The target was a putative nucleotidyltransferase from Bacillaceae, or possibly one domain of it. The site addressed by the binder, a nanobody, combined beta strands near the target's C-terminus with neighbouring helices and loops.

Target sequence: MSEDTVIQQIISLLESCQGVNEAYLFGSRSNGTAGEHSDYDIAIKTNGISDKEFNLLAVQVQEDINTLHKIDFIHLNTLNNPVLLGNIINKGTLLYKKFA

Starting nanobody: DVQLVESGGGLVQAGGSLRLSCAASGFGSDDLALYWGRQAPGKGREWVSGINWGSGSTAYASSVKGRFTISRDNAKNTLYLQMNNLKPEDTALYYCARLELGETLYDYWGQGTQVTVSS

A model of the two together, with the target as the first chain:
């Protein structure tokens, strides 16, 4: 499965999810340093979704995408790491944004 | 003084093409985090496409993937959207927008450029 196909599936699934407001690709696949087997690092901002609900969503998205790669999800709403947050926003790739 | 100025909109028949431009000023070249959005008459705003400022990686809403191509000319601080195989559903005011880093993300929007696709 190509990287573009995996990313396209992620975008399509998130467009159908309730409470998902923004998604970012970050890490090696966003900065162009990824190998073929690198994980996908995805940060998601939500509205009205708890960490427990987010973890269930993340498991469901991983199961629904047809890939052997690990997809690592971060819940932006509860992230307490300003350096990582800056890297996600400034160096990442916006994959999805829902407007209020 | 930050400014986003869109151009290139117009009236086109279904199946046609347009290329939109967004001239950005008042930014440092390394800090431009720009994307395209649109707003159809009587509807909310919709994200269309974004581009990674460092790597040039692109992402598209499912509704436009394969038809629209985002690109950027860093020397000119200009964002482009090539729109092919246009459909009446693509009729909207098209905006470029800037992501702003803070405690939360928010956007600056330009005035927009109107794209009207007739049957």
């Amino acid at each position: 499965m190509s990287e573009d196909t995996v990313i396209q599936q992620i975008i399509s699934l998130l467009e159908s999810c309730q409470g998902v407001n923004e998604a970012y690709l970050f890490g090696s696949r966003s900065n162009g340093t990824a190998g073929e087997h690198s994980d996908y690092d995805i940060a998601i901002k939500t509205n009205g979704i708890s960490d427990k609900e987010f973890n269930l969503l993340a498991v469901q998205v991983q199961e629904d995408i047809n890939t052997l790669h690990k997809i690592d999800f971060i819940h932006l709403n509860t992230l307490n790491n300003p350096v990582l947050l800056g890297n996600i926003i400034n160096k990442g790739t916006l994959l999805y944004k829902k407007f209020a | 003084d930050v400014q986003l100025v869109e151009s290139g909109g117009g009236l086109v028949q279904a199946g046609g093409s347009l290329r939109l431009s967004c001239a950005a000023s008042g930014f440092g070249s390394d800090d431009l985090a720009l994307y395209w959005g649109r707003q159809a008459p009587g509807k909310g705003r919709e994200w269309v496409s974004g581009i990674n400022w460092g790597s040039g990686s692109t992402a598209y809403a499912s509704s436009v993937k394969g038809r629209f191509t985002i690109s950027r000319d860093n020397a000119k601080n200009t964002l482009y959207l090539q729109m092919n195989n246009l459909k009446p559903e693509d009729t909207a005011l098209y905006y470029c927008a800037r992501l702003e880093l803070g405690e939360t993300l928010y956007d600056y929007w330009g005035q927009g450029t109107q794209v009207t696709v007739s049957s």

All structures and outcomes described here came from computational predictions of the complex, and none was measured. Residues are numbered sequentially along each chain, without an antibody numbering scheme. Each candidate was made from, and compared with, the best design so far, called the template.

The starting nanobody used its framework as well as its three binding loops, the CDRs. Framework Trp47 lay against target Leu94 through Lys97 and Phe99, Ser62 hydrogen-bonded to target Ser12 and Glu15, and Lys65 formed a salt bridge with target Asp4. From the loops, Tyr35 rested on target Leu94, Lys97 and Phe99, Asn52 made hydrogen bonds around target Ser30 and Thr93, and Asp107 paired with target Lys97.

The first candidate combined p.Leu34Met in CDR1 with p.Leu99Ile in CDR3 and gave a predicted gain. Position 34 had no stable target contact with either side chain. Binder Leu99 had only grazed target Tyr24, whereas Ile99 packed against both that ring and target Leu94. Isoleucine branches closer to the backbone than leucine, which may have suited this hydrophobic patch, although an indirect contribution from Met34 could not be excluded. Both replacements entered the template.

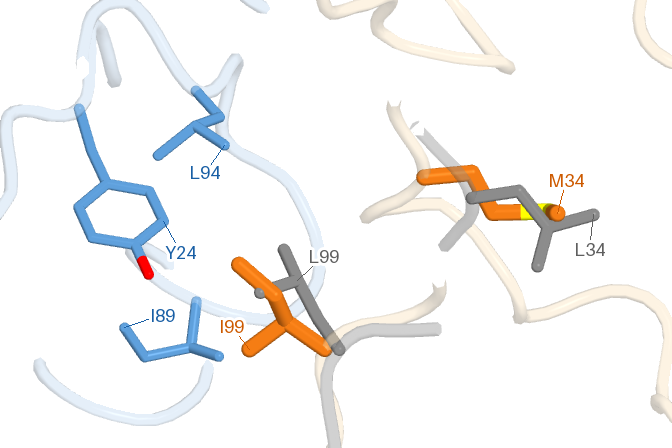
The p.Leu99Ile and p.Leu34Met replacements with target Tyr24, Ile89 and Leu94, showing old side chains in gray, new ones in orange and target residues in blue. Dashes in these pictures mark polar contacts in a single prediction; the text goes by what most predictions agree on, which may be fewer bonds.

With p.Gly28Ser in CDR1, predicted binding was essentially unchanged. Neither glycine nor serine engaged the target consistently, so the added hydroxyl apparently had no partner there. The template kept Gly28.

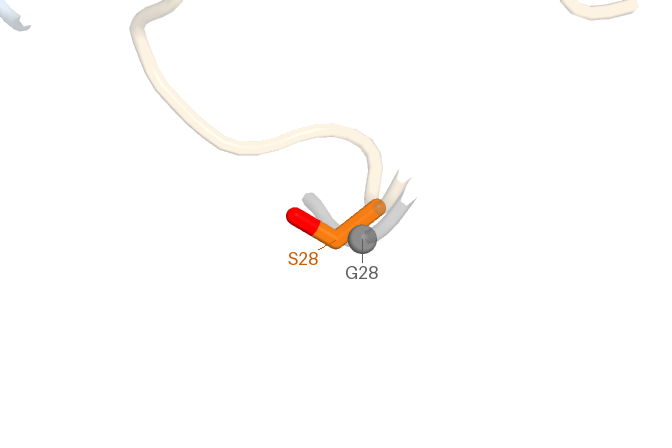
The p.Gly28Ser replacement, with no target residue near enough to draw.

Next, p.Asp107Glu in CDR3 produced a predicted gain. Glutamate kept the negative charge on a longer side chain, yet it lost the salt bridge to target Lys97 and only brushed that residue and target Phe99. Elsewhere, binder Ser57 gained a hydrogen bond to target Thr93, and Leu101 a backbone hydrogen bond to target Asn90. Binder Ile99 moved from target Tyr24 and Leu94 onto Lys97, while Asn52 stopped packing against target Thr93. The benefit may have come from this wider resettling, since the local contacts did not explain it. Glu107 was carried forward.

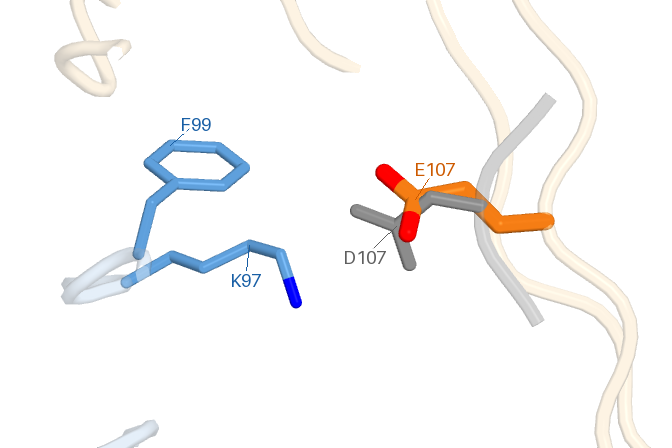
The p.Asp107Glu replacement beside target Lys97 and Phe99.

Combining p.Asp31Ser and p.Ala33Arg in CDR1 with p.Leu105Gln in CDR3 led to a large predicted loss. Ser31 gave up the contact that aspartate had made with target Lys91. Ala33 had shared a backbone-to-backbone hydrogen bond with target Asn90; the much larger arginine instead lay against target Tyr24 and bonded to the backbone of target Ile89. Position 105 exchanged a faint contact with target Ile89 for one with Glu22. Disturbed seating of CDR1 was a plausible cause, though no replacement was isolated, and the template stood.

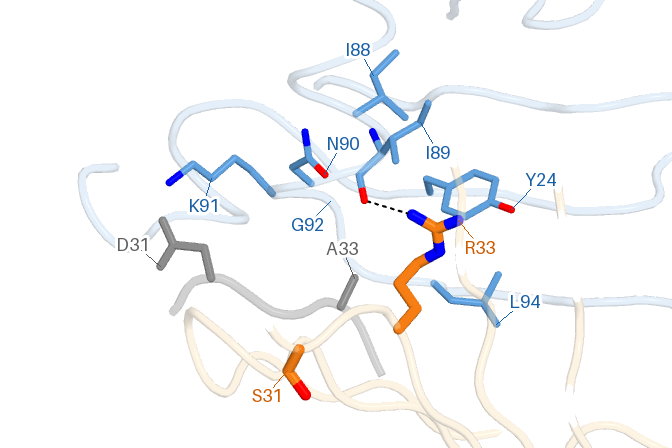
The p.Ala33Arg and p.Asp31Ser replacements near target Tyr24, Ile89, Asn90 and Lys91.

The CDR3 replacement p.Glu100Tyr was neutral in the prediction. Glutamate had skimmed target Ile89 and Asn90, and tyrosine settled more fully against Asn90. Closer contact did not translate into a better design, so Glu100 stayed.

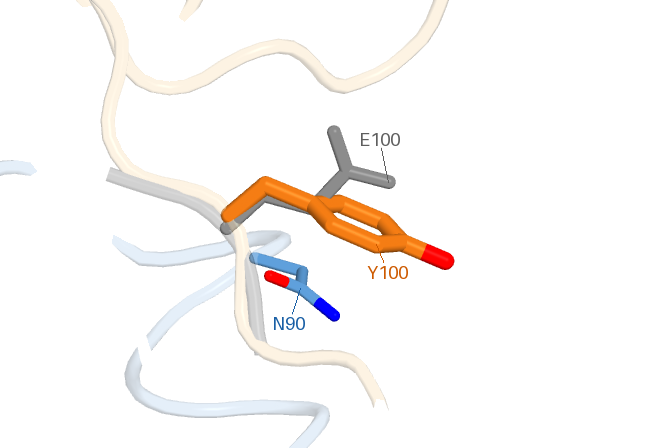
The p.Glu100Tyr replacement beside target Asn90.

A candidate carrying p.Tyr35Ile, p.Ser57Tyr and p.Ile99Leu, one in each CDR, suffered a large predicted loss. It could not be placed reliably on the target, leaving its new contacts unknown. In the template, Tyr35 had covered target Leu94, Lys97 and Phe99, Ser57 had sat against target Ser30 while bonding to Thr93, and Ile99 had leaned on target Lys97. Removing a broad ring from one contact and forcing another into a small polar position could each have hurt. Nothing was retained.

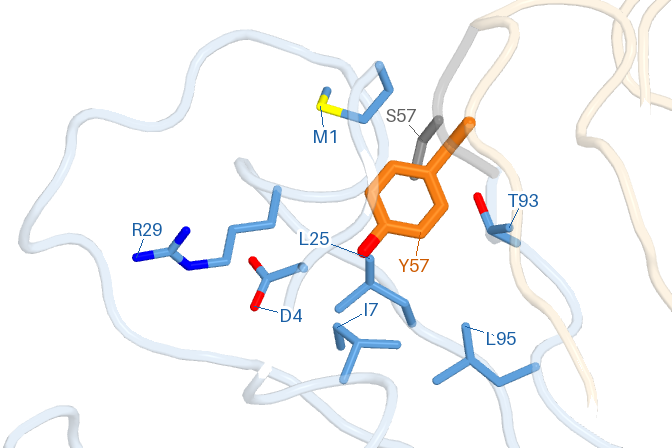
The p.Ser57Tyr replacement with target residues including Leu25, Arg29, Thr93 and Leu95.

Pairing p.Tyr35Leu in CDR1 with p.Leu101Ser in CDR3 also brought a large predicted loss, with no dependable binding geometry. Leucine lacks the flat aromatic face that Tyr35 had offered, and serine would cover little of target Leu85 and Ile89, where Leu101 had rested. Reduced hydrophobic packing was a likely explanation, and the pair was dropped.

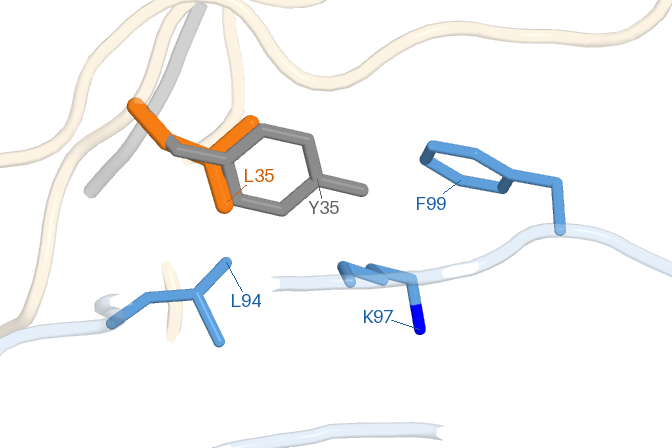
The p.Tyr35Leu replacement, overlaid on the template's pose, with target Leu94, Lys97 and Phe99.

For p.Asp31Val with p.Ile99Leu, the result was a large predicted loss, and the binder's position became uncertain. Valine removed a negative charge beside target Lys91, while leucine reshaped the side chain that had met target Lys97. Leu99 had been compatible with a defined complex in the starting design, which cast some suspicion on Val31, although the surrounding sequence had since changed. The template was kept.

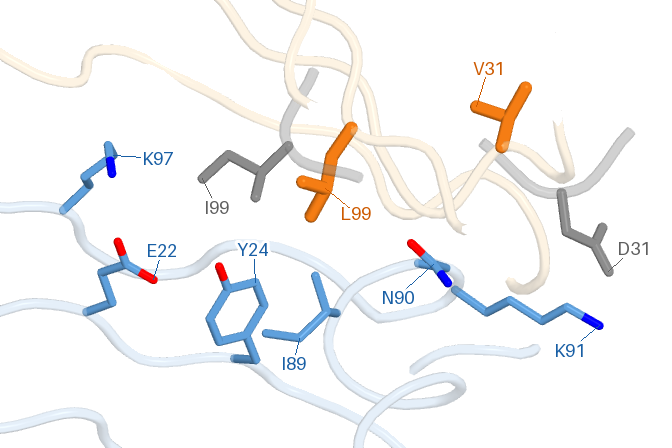
The p.Ile99Leu and p.Asp31Val replacements on the template's pose, near target Tyr24, Ile89, Lys91 and Lys97.

The same pair, p.Asp31Val and p.Ile99Leu, was then joined by p.Asn52Thr in CDR2, for a large predicted loss against the template. Here the binder adopted a shifted pose. Asn52 had hydrogen-bonded to target Ser30 and the Lys91 backbone, but the shorter threonine made only glancing contacts. Val31 left target Lys91, and Leu99 lay against target Ile89. Binder Leu32 picked up target Gly86 and Ile89, while Trp47 slid off target Leu94, Leu95 and Tyr96 onto Phe99. Loop replacements had thus displaced framework contacts too, and none was adopted.

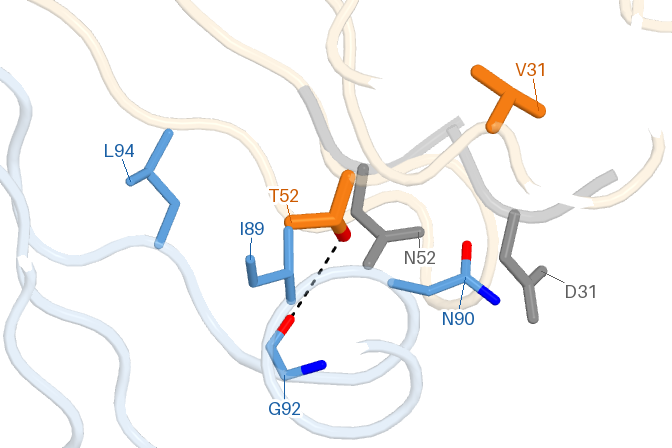
The p.Asn52Thr and p.Asp31Val replacements, with the template laid onto the new pose, beside target Ile89, Asn90, Gly92 and Leu94.

Together, p.Asn52Leu, p.Arg98Gln and p.Glu107Phe caused a large predicted loss and left no trustworthy model of the complex. Leucine is close to asparagine in size, but its side chain cannot hydrogen-bond to target Ser30 or Lys91. In CDR3, Arg98 had made no lasting target contact, and Glu107 had only skirted target Lys97 and Phe99. Lost polar bonding at position 52 was the most direct explanation, though CDR3 might also have changed shape. The candidate was set aside.

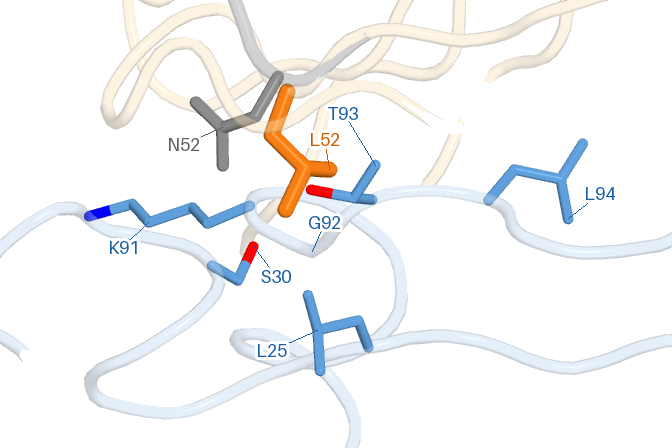
The p.Asn52Leu replacement on the template's pose, near target Ser30, Lys91, Gly92 and Thr93.

On its own, p.Thr58Glu in CDR2 gave a large predicted loss. Threonine had made only marginal contact with target Thr93, and the glutamate variant had no well-defined placement. So slight a contact did not explain so large an effect. Thr58 remained.

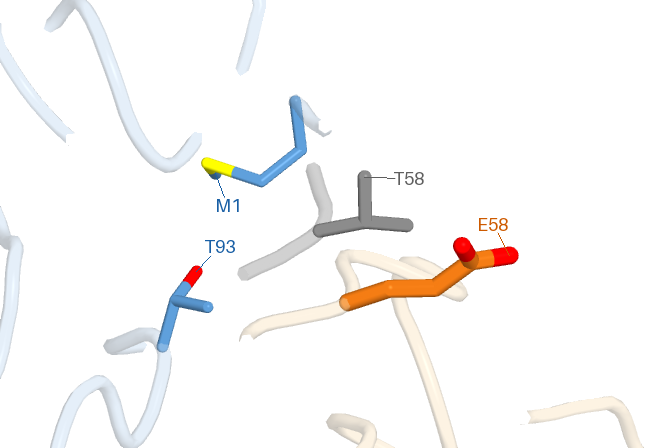
The p.Thr58Glu replacement with target Met1 and Thr93.

When p.Asn52Tyr, p.Ile99Leu and p.Leu101Tyr were introduced together, a large predicted loss followed, and the new contacts could not be established. Bulky rings replaced both the amide that had bonded to target Ser30 and the leucine that had fitted against target Leu85 and Ile89. Crowding at either place was conceivable, as was altered packing between position 99 and target Lys97. The template did not change.

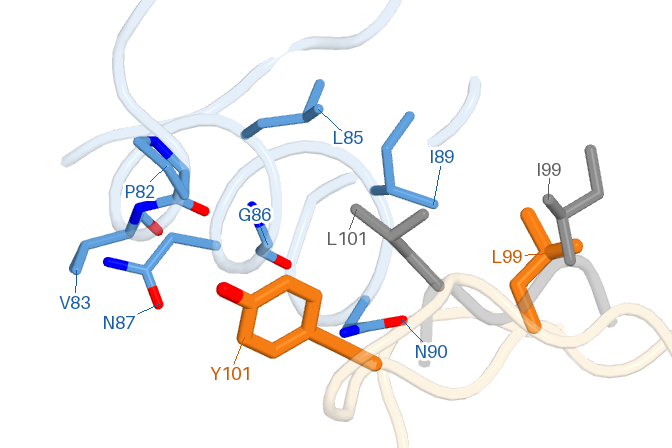
The p.Leu101Tyr and p.Ile99Leu replacements on the template's pose, near target Leu85, Gly86, Ile89 and Asn90.

Another combination, p.Gly28Thr, p.Asn52Leu and p.Ile99Leu, showed a large predicted loss and no settled orientation on the target. Position 28 had lain outside the interface and tolerated serine. The missing Asn52 hydrogen bonds, perhaps together with the changed branching at position 99, therefore seemed the likelier cause. All three were discarded.

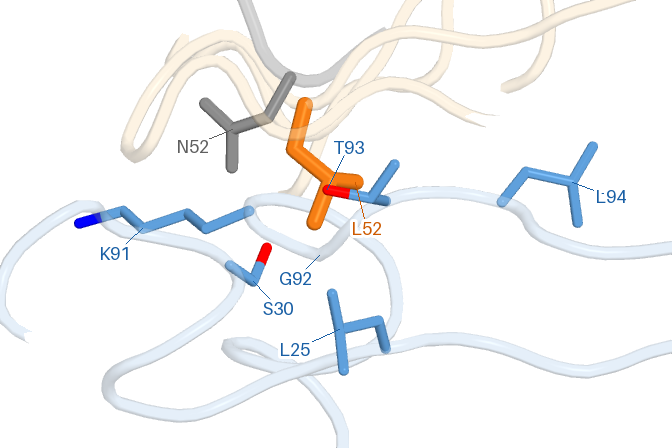
The p.Asn52Leu replacement overlaid on the template's pose, with target Leu25, Ser30 and Lys91 through Leu94.

The single CDR2 replacement p.Gly50Asp resulted in a large predicted loss. Glycine had lightly touched target Thr93 and Leu94, and with aspartate no reliable complex emerged. There may have been little room for a side chain against this strand, especially a charged one that would have to shed water. Gly50 was retained.

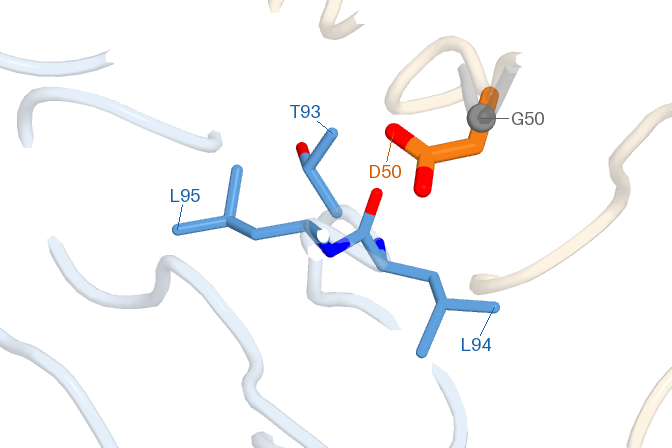
The p.Gly50Asp replacement on the template's pose, facing target Thr93, Leu94 and Leu95.

Also in CDR2, p.Asn52His with p.Ala59Trp incurred a large predicted loss, leaving the binding mode unresolved. Histidine can form hydrogen bonds, but its ring may not have reproduced the geometry of Asn52. Ala59 had packed its methyl group against target Leu95, where tryptophan would need far more space. Neither was kept.

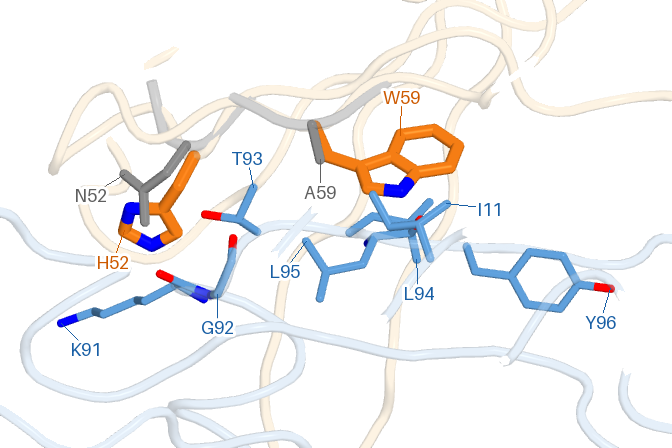
The p.Ala59Trp and p.Asn52His replacements on the template's pose, with target Ile11 and Lys91 through Tyr96.

A candidate carrying p.Ser29Phe in CDR1 with p.Leu105Thr and p.Glu107Asp in CDR3 yielded a predicted gain. Leu105 had scarcely reached target Ile89, whereas the small, polar threonine hydrogen-bonded to target Lys45. Asp107 restored the salt bridge to target Lys97, and position 29 still made no persistent contact. Nearby, Asp31 gained a backbone hydrogen bond to target Lys91, and binder Leu32 and Trp53 settled against target Asn90 and Lys91, respectively. In exchange, Asn52 lost its bond to the target Lys91 backbone, and Ser55 released target Ser30 and Asn31.

Better pairing with the target's lysines may have outweighed those losses. Aspartate could not simply take the credit, however, because glutamate had been preferred when position 107 was changed alone. All three replacements passed into the template.

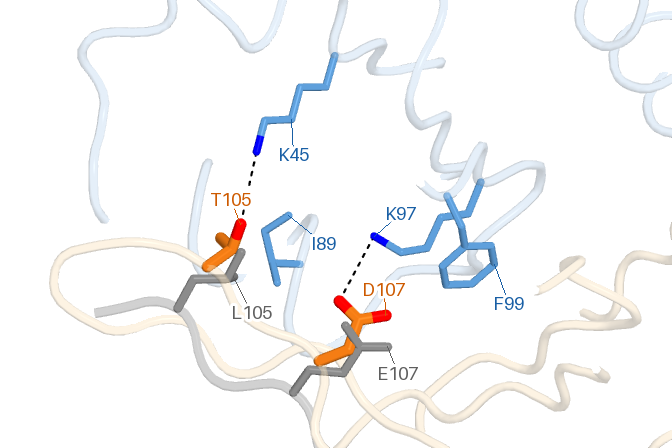
The p.Glu107Asp and p.Leu105Thr replacements with target Lys45, Ile89, Lys97 and Phe99.

On this template, p.Asp31Val, p.Asn52Leu and p.Asp107Ser produced a large predicted loss, without a credible pose. The aspartates had formed salt bridges with target Lys91 and Lys97, and Asn52 had bonded to the target Ser30 backbone while resting on Thr93. Stripping charge or hydrogen bonding from all three CDRs probably removed too much polar complementarity. The candidate was rejected.

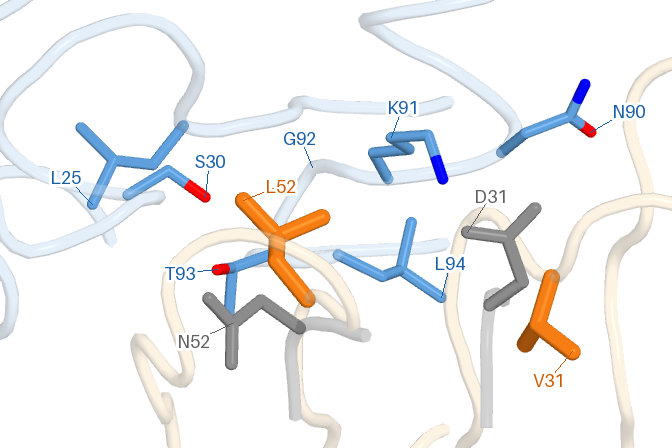
The p.Asn52Leu and p.Asp31Val replacements on the template's pose, near target Ser30, Asn90, Lys91 and Thr93.

With p.Asp31Asn in CDR1 and p.Gly50Ile and p.Gly56Asp in CDR2 came a large predicted loss, and the interface could not be modelled with confidence. Asparagine kept the shape of Asp31 but lacked its charge for target Lys91. Gly50 had lain close to target Thr93 and Leu94, and Gly56 to target Ser30. A shortage of space at position 50 would fit both this result and the earlier one with aspartate, though the other replacements may have contributed. The template was preserved.

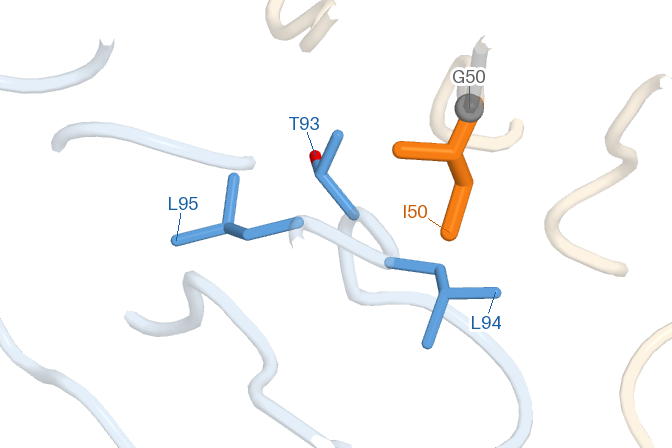
The p.Gly50Ile replacement on the template's pose, facing target Thr93, Leu94 and Leu95.

The combination of p.Asp31Thr, p.Ser57His and p.Ala59Leu registered a large predicted loss, and its placement was uncertain. Threonine could not sustain the salt bridge to target Lys91. Histidine and leucine enlarged small CDR2 residues that had fitted against target Ser30, Thr93 and Leu95, so crowding may have compounded the lost charge. None was carried forward.

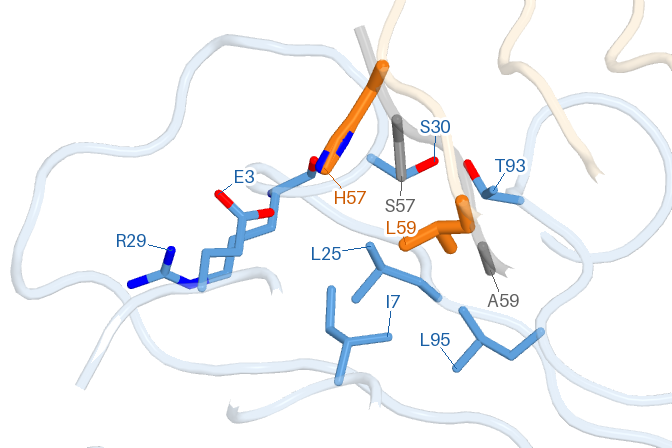
The p.Ser57His and p.Ala59Leu replacements with target residues including Ser30, Thr93 and Leu95.

The best design overall was the template carrying p.Ser29Phe, p.Leu34Met, p.Leu99Ile and p.Leu105Thr, with position 107 back at its original aspartate. It showed a large predicted gain over the start and had a confidently modelled interface.

Final nanobody: DVQLVESGGGLVQAGGSLRLSCAASGFGFDDLAMYWGRQAPGKGREWVSGINWGSGSTAYASSVKGRFTISRDNAKNTLYLQMNNLKPEDTALYYCARIELGETTYDYWGQGTQVTVSS

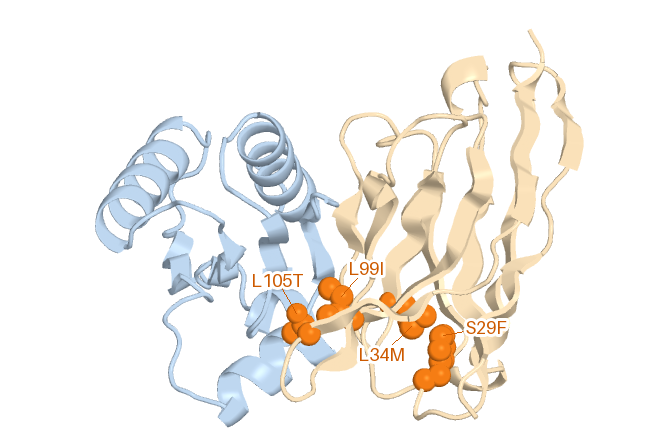
The whole final complex, with the target in pale blue, the binder in pale orange and side chains that differ from the start as orange spheres.

The predictions favored a binder that covered the target stretch from Leu94 to Phe99 with aromatic side chains, Tyr35 and Trp47. Beside them, aliphatic Ile99 met target Tyr24, Ile89 and Leu94, and Leu101 met target Leu85. Around this packing, the preferred design supplied polar partners for the target's lysines: Asp31 for Lys91, Thr105 for Lys45 and Asp107 for Lys97, although glutamate also served at position 107 without a salt bridge. Framework Ser62 and Lys65 held the target's N-terminal helix but, like Trp47, were never varied.

In CDR2, the predictions favored compact residues near target Ser30 and Thr93 through Leu95: glycine at 50, the asparagine amide at 52, serine at 57, threonine at 58 and alanine at 59. The clearest things to avoid were aspartate at binder position 50 and glutamate at 58, each tested alone. Adding bulk to CDR2 or replacing binder Asp31, Tyr35, Asn52 or Leu101 was also consistently disfavored, although that evidence came only from combined replacements.